# Fitting a minibinder to an ABM domain-containing protein

The surface covered by this binder belongs to an ABM domain-containing protein and consists mainly of two helical stretches and a loop. Hydrophobic side chains lie among charged ones there, so both shape and charge deserve attention. The binder is a 69-residue minibinder with three helices.

Target sequence: MEITKSSTILFRNTMRITNGHLDGFRRAIAQAVAFAQEHGPQLMVEVFIDEERMLAHSFQLYRDSDAIRAHWRLSDPYIREVMEHCTVQHFEIFGAPDHDIVAALKTPDGESFPFVVSPRLAGFNRLGTPGSGESHS

Starting binder: GLTKAEARDVFRYGFFLFYGHAKEKGIENPDEAHQDLWKQFLQLLKENPNASDKEMFDKFQVIVLKALQ

Every structure here is computed, and each effect on binding is a judgment drawn from how the predicted interface was rated, with nothing measured. Each mutant is made from the working design, meaning the best so far, and compared with it. Swaps always refer to binder residues.

## Helix 1 at positions 19 and 8

We begin with Y19V. The binder's tyrosine hydrogen-bonds to target R69 and D100, and lies against them as well as W72 and I101. The predicted consequence is that binding improves greatly. Valine keeps only target W72 and D100, but contacts form elsewhere: binder K23 meets target R69, binder E24 makes a salt bridge with target R73, and binder D31 hydrogen-bonds to target H99. A smaller side chain probably lets the surrounding surfaces settle together. Y19V enters the working design.

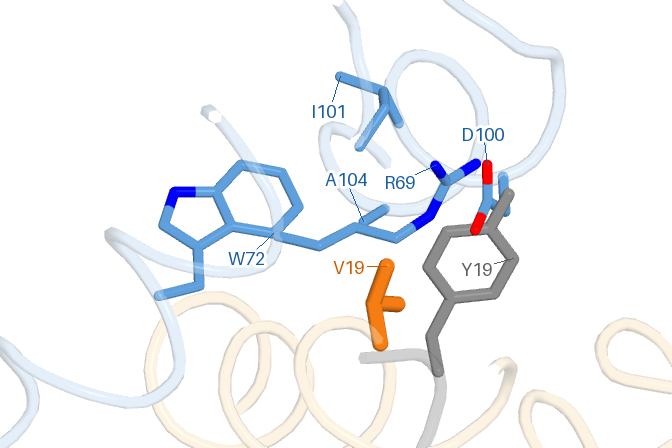
Y19V near target R69, W72, D100 and I101, with the old side chain gray, the new one orange and target residues blue. Throughout, dashed lines are the polar contacts of just the one model drawn; some don't hold up in repeat predictions, and the text doesn't count them.

R8K replaces an arginine that rests against target T107 and E111 and forms a salt bridge with D109. As modeled, it appears to leave binding unaffected. Lysine retains those contacts and adds a salt bridge to target E111, so one long, positive side chain seems to stand in for another. The working design keeps R8.

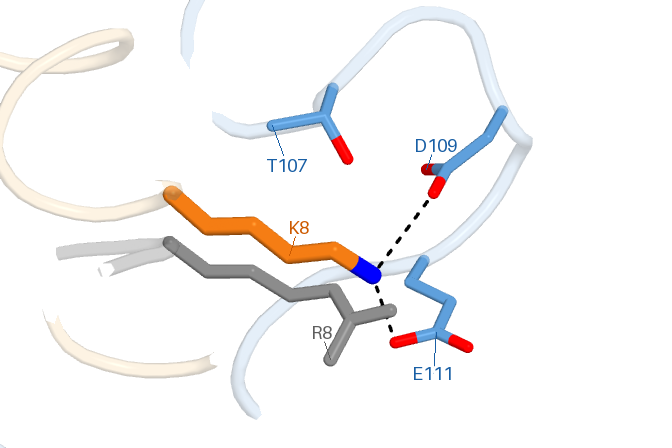
R8K beside target T107, D109 and E111.

V19W puts a large ring system where valine touches target W72 and D100. The computed consequence is greatly weakened binding. Tryptophan keeps both neighbors, reaches target A104 and hydrogen-bonds to D100, yet the contacts that binder K23, E24 and D31 gained with valine disappear. Tyrosine and tryptophan together suggest that bulk here costs more across the interface than it earns locally. V19 stays.

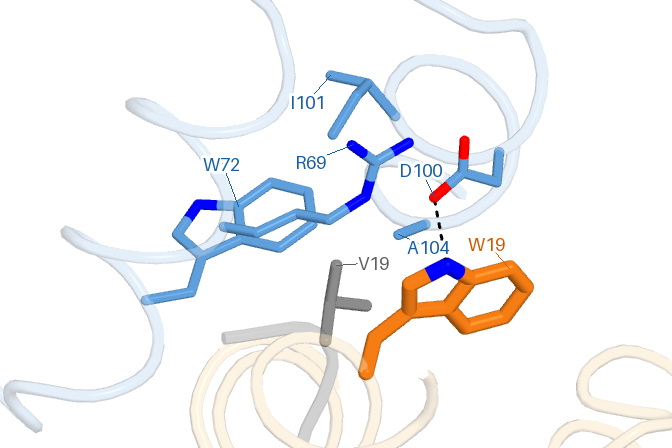
V19W among target W72, D100 and A104.

## The flanking helices

W38M alters a helix 2 tryptophan that lies across the target loop at T107, P108 and D109. With this swap, the predicted association seems to deteriorate. Methionine reaches only target P108, and binder R8, R12 and E24 lose contacts too, although binder V19 gains target A104. The broad ring likely supports the loop in a way that a slender, flexible chain cannot. W38 is retained.

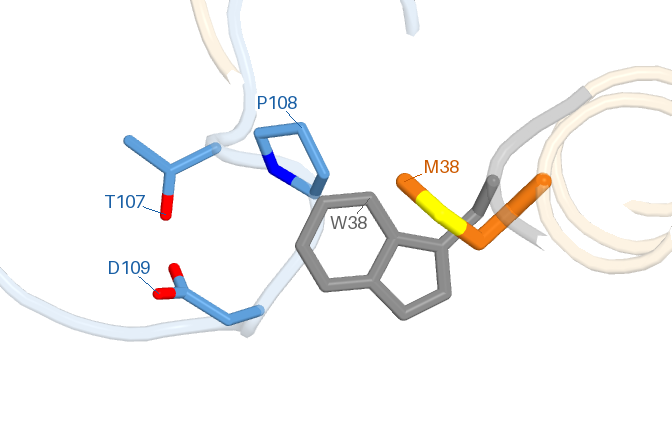
W38M against target T107, P108 and D109.

On helix 3, K54R changes a lysine in contact with target E84. The prediction for this swap is that binding holds. Arginine forms a salt bridge with target E84 but also comes near the positive target R80. Attraction and repulsion may cancel, and the swap is not carried forward.

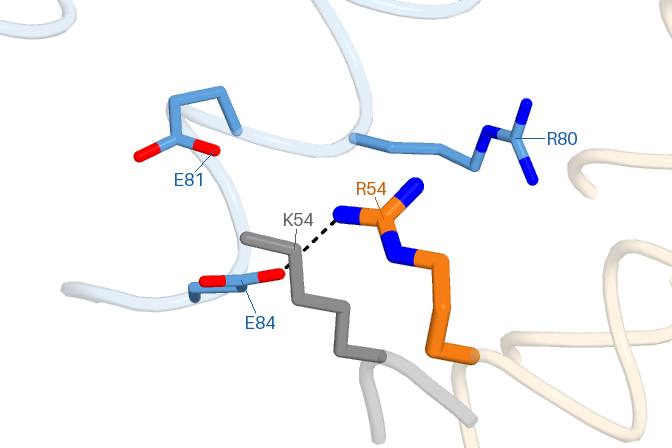
K54R with target R80, E81 and E84.

## The middle of helix 1

G20A adds a methyl group to a residue whose backbone hydrogen-bonds to target R73. In the model, it appears to impair binding severely. Alanine preserves that bond and presses against target W72 and R73, while binder K23 stops leaning on target R69. The helix probably passes so close to the target that even a methyl disturbs its seating. G20 stays.

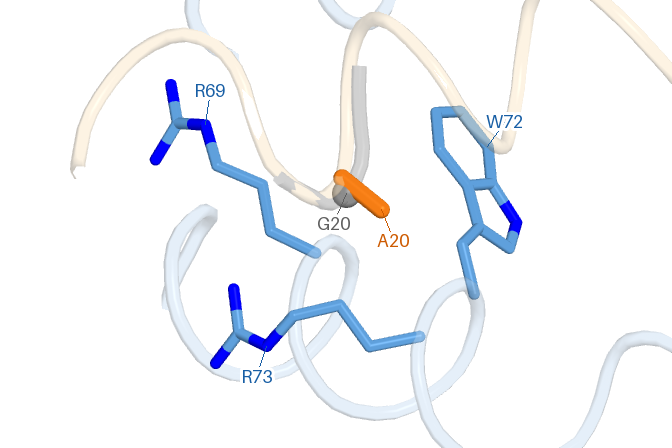
G20A facing target R69, W72 and R73.

F16S removes a ring nestled against target W72, A104 and L105. The expected consequence is preserved binding. Serine touches only target W72, and binder Y13, D58 and Q61 lose contacts, while binder V19 gains target A104 and binder P30 gains target D100. Those gains might compensate, but the contacts do not readily explain the tolerance. The working design keeps F16.

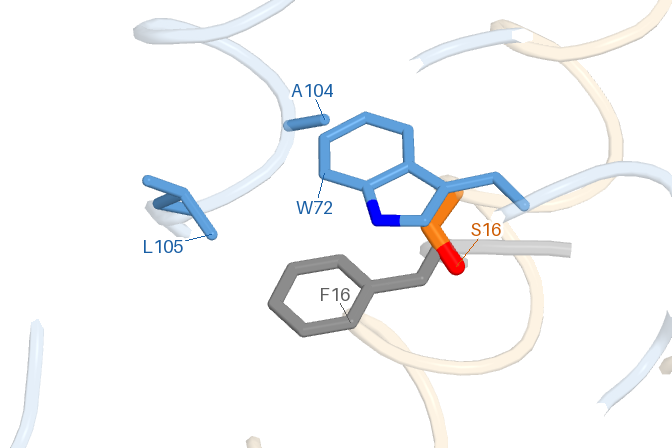
F16S beside target W72, A104 and L105.

R12E reverses the charge of a side chain lying along target L105, K106 and F113. With R12E, the modeled association seems to hold. Glutamate still meets target L105 and F113, and it hydrogen-bonds to both the backbone and side chain of T107. Positive charge therefore looks dispensable here, perhaps because either residue offers a carbon stem for packing. The swap is set aside.

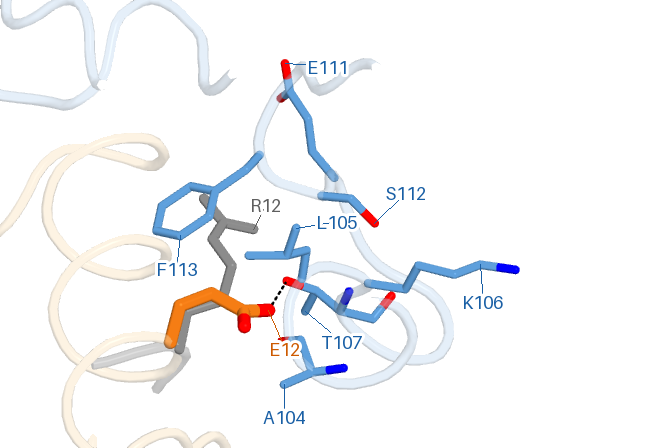
R12E near target L105, K106, T107 and F113.

G20Q places a long polar side chain where the glycine backbone bonds to target R73. Here the prediction is that binding worsens sharply. Glutamine only grazes target R69 and A70, binder V19 leaves target W72, and binder H21 leaves target R73. New contacts, such as binder V19 with target R69, suggest a shifted pose. As with alanine, lack of room is the likely cause, and glycine remains.

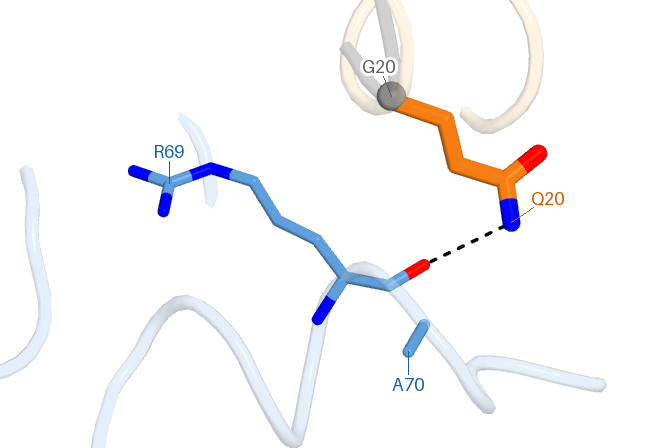
G20Q near target R69 and A70, with the old binder overlaid on the new pose.

## Around the target's helix and loop

H34I+F57Y changes helices 2 and 3 together. Binder H34 hydrogen-bonds to the backbone of target K106 and touches P108, while binder F57 rests on target R80. The modeled pair appears to leave binding unchanged. Isoleucine keeps target P108 but cannot make the hydrogen bond, and tyrosine spreads over target I79, R80 and M83. A loss may offset a gain, though this mutant cannot separate them. Neither swap is kept.

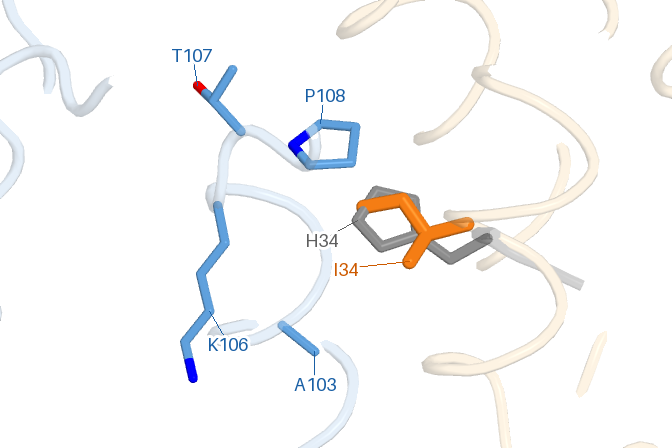
H34I beside target A103, K106, T107 and P108.

K23G strips helix 1 of a lysine that forms a salt bridge with target D66 and lies against the like-charged R69. The predicted consequence is weakened binding. Glycine makes no lasting contact with the target. The lysine's interactions presumably outweigh the nearby repulsion, and glycine may also loosen the helix. K23 stays.

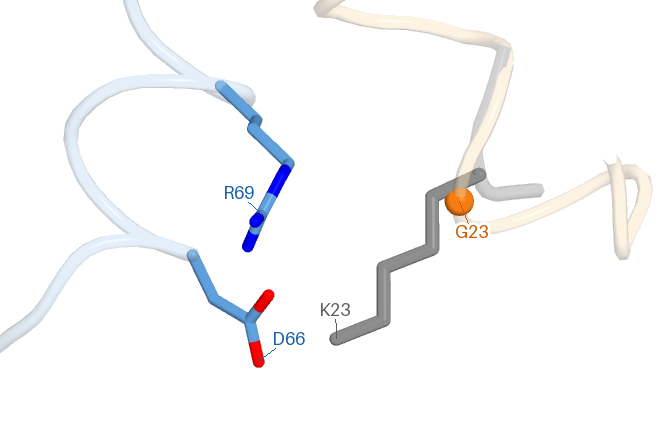
K23G opposite target D66 and R69.

L17H replaces a helix 1 leucine that only brushes target W72 and R73. With histidine, the computed association seems to hold. The new ring makes similarly faint contact with target W72, R73 and D76, so there is probably little to gain or lose. The working design keeps L17.

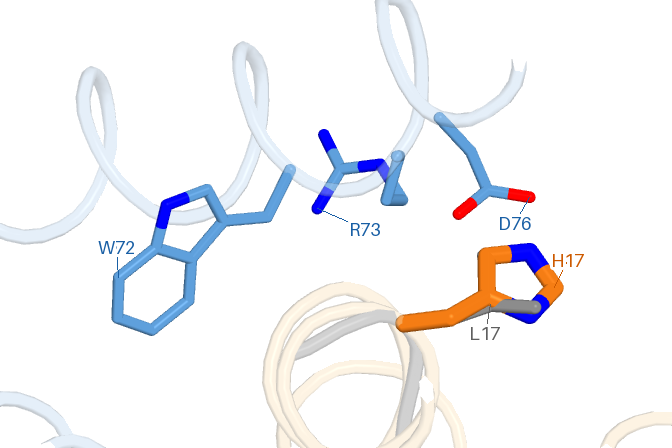
L17H near target W72, R73 and D76.

D53K reverses a negative charge on helix 3 that sits near the negative target E84. For this swap, the prediction is that binding improves. Lysine hydrogen-bonds to the backbone of target M83 and C86, while binder D9 gains contact with target M83 and V88, including a hydrogen bond to the V88 backbone. The likely benefit combines relief from repulsion with a donor long enough to reach backbone carbonyls. D53K joins Y19V in the working design.

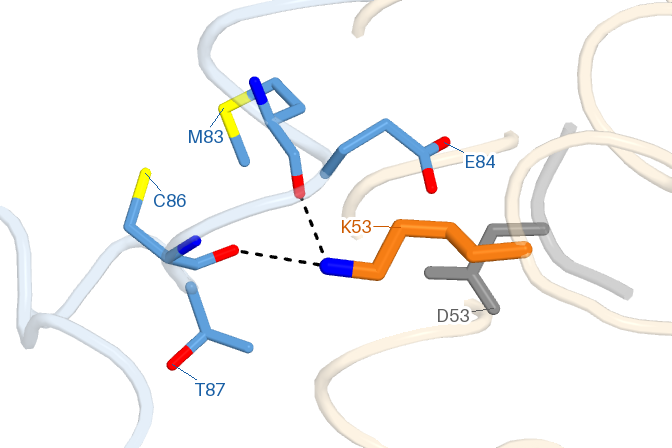
D53K with target M83, E84, C86 and T87.

## The aromatic side chains

F16Q revisits the helix 1 phenylalanine, which now touches target W72, F91, A104 and L105. Modeled in this setting, the swap appears to leave binding unaffected. Glutamine lies against target W72 and A104 and hydrogen-bonds to both, reaching A104 through its backbone. Since serine is tolerated too, this position apparently needs no ring. The swap is not adopted.

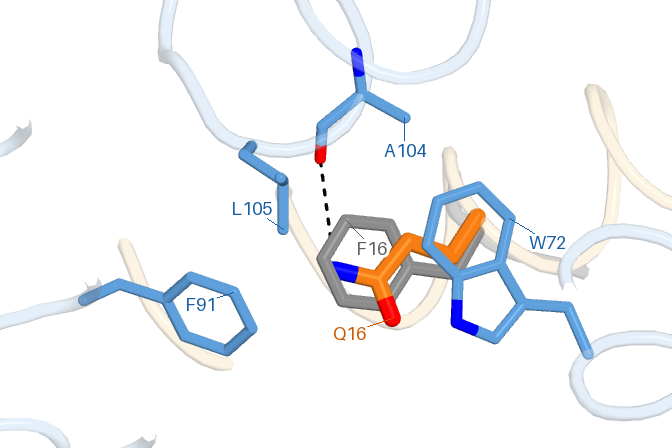
F16Q among target W72, F91, A104 and L105.

W38I+Q61S replaces the tryptophan covering target T107, P108 and D109, along with a helix 3 glutamine that hydrogen-bonds to target D76 and R80. The computed consequence is weakened binding. Isoleucine retains only target P108, serine scarcely reaches target R80, and binder H34 loses its bond to the target K106 backbone. The reduced loop coverage recalls W38M, but either swap could contribute. Both are dropped.

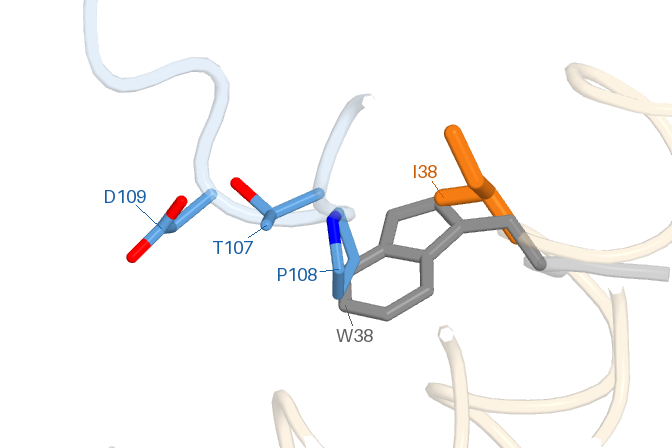
W38I against target T107, P108 and D109.

Y13V+P30I pairs swaps on helices 1 and 2. Binder Y13 hydrogen-bonds to target N13 and contacts I79, M83, V88 and F91, while binder P30 touches target D100. With this pair, the predicted association seems to improve. Valine keeps only target I79, and isoleucine stays on target D100. Binder D31 now rests against target H99 and binder H34 against target T107, although binder F16 and K23 give up some packing. Less bulk at position 13 or removal of a helical proline could ease the fit, but neither swap is tested alone. Both enter the working design.

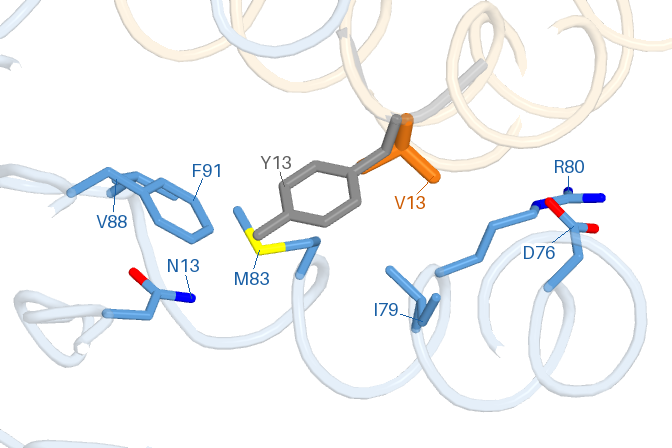
Y13V near target N13, I79, M83, V88 and F91.

## The edges of the interface

I30K introduces a positive charge where isoleucine touches target D100. The modeled result is that binding holds. Lysine keeps that contact and forms a salt bridge with target D100, but also approaches the positive target R69. As with K54R, mixed charges nearby may erase the benefit. I30 stays.

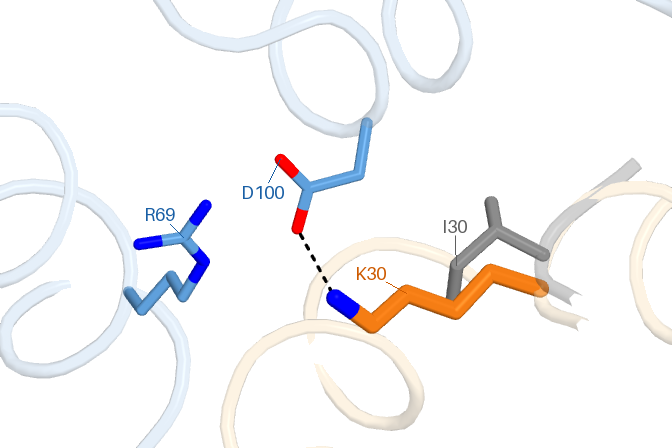
I30K with target R69 and D100.

R8L replaces the arginine that pairs with target D109 and lies along T107 and E111. In the model, it appears to leave binding unaffected. Leucine only skims target T107 and E111, while binder K4 gains a salt bridge to target E111 and binder Q35 meets target P108. Other residues may compensate, or position 8 may simply contribute little. R8 is retained.

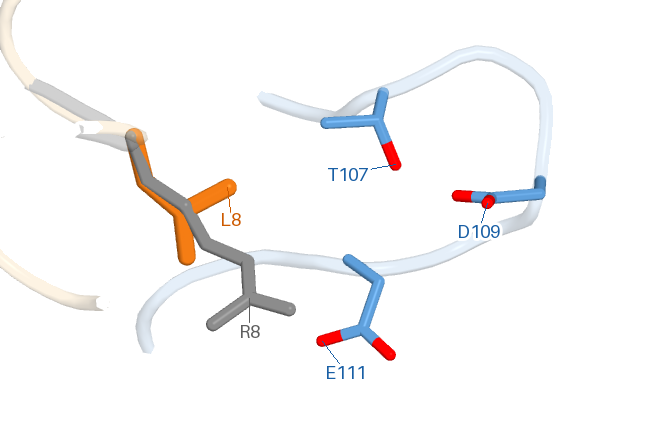
R8L beside target T107, D109 and E111.

L17I changes the branching of a leucine that now rests against target D76. The expected consequence is preserved binding. Isoleucine keeps the same neighbor, while binder R12 gains target K106 and binder H34 bonds to the backbone of target A103. Together with L17H, this suggests an undemanding position. The working design is unchanged.

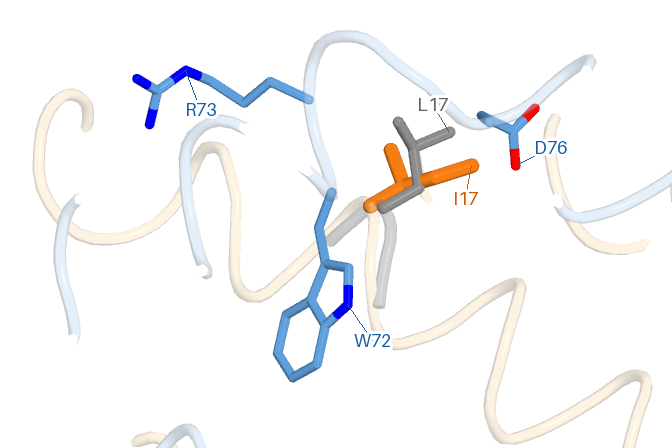
L17I near target W72, R73 and D76.

## The whole interface

The best design overall carries Y13V+Y19V+P30I+D53K. It is predicted to bind far better than the start, and its interface is modeled with confidence.

Final binder: GLTKAEARDVFRVGFFLFVGHAKEKGIENIDEAHQDLWKQFLQLLKENPNASKKEMFDKFQVIVLKALQ

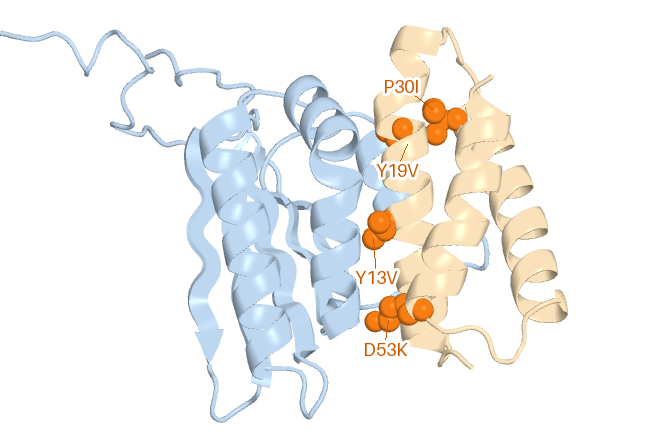
The final complex, with the target pale blue, the binder pale orange and side chains that differ from the start as orange spheres.

The predictions favor a binder whose first helix lies close against target W72, R73 and D100. That calls for glycine at binder position 20 and a compact residue such as valine at 19. On either side, they favor binder K23 paired with target D66, and the broad ring of binder W38 over the target loop from T107 to D109. At binder position 53, lysine reaching the backbone of target M83 and C86 is preferred to an acid beside target E84. Binder V13 and I30 are supported only as a pair.

Binder positions 8, 12, 16 and 17 accept quite different side chains with little predicted change, and added salt bridges at 30 and 54 bring no clear gain. The choices to avoid, on these predictions, are large aromatics at 19, added bulk at 20, glycine at 23, a smaller aliphatic side chain at 38 and negative charge at 53.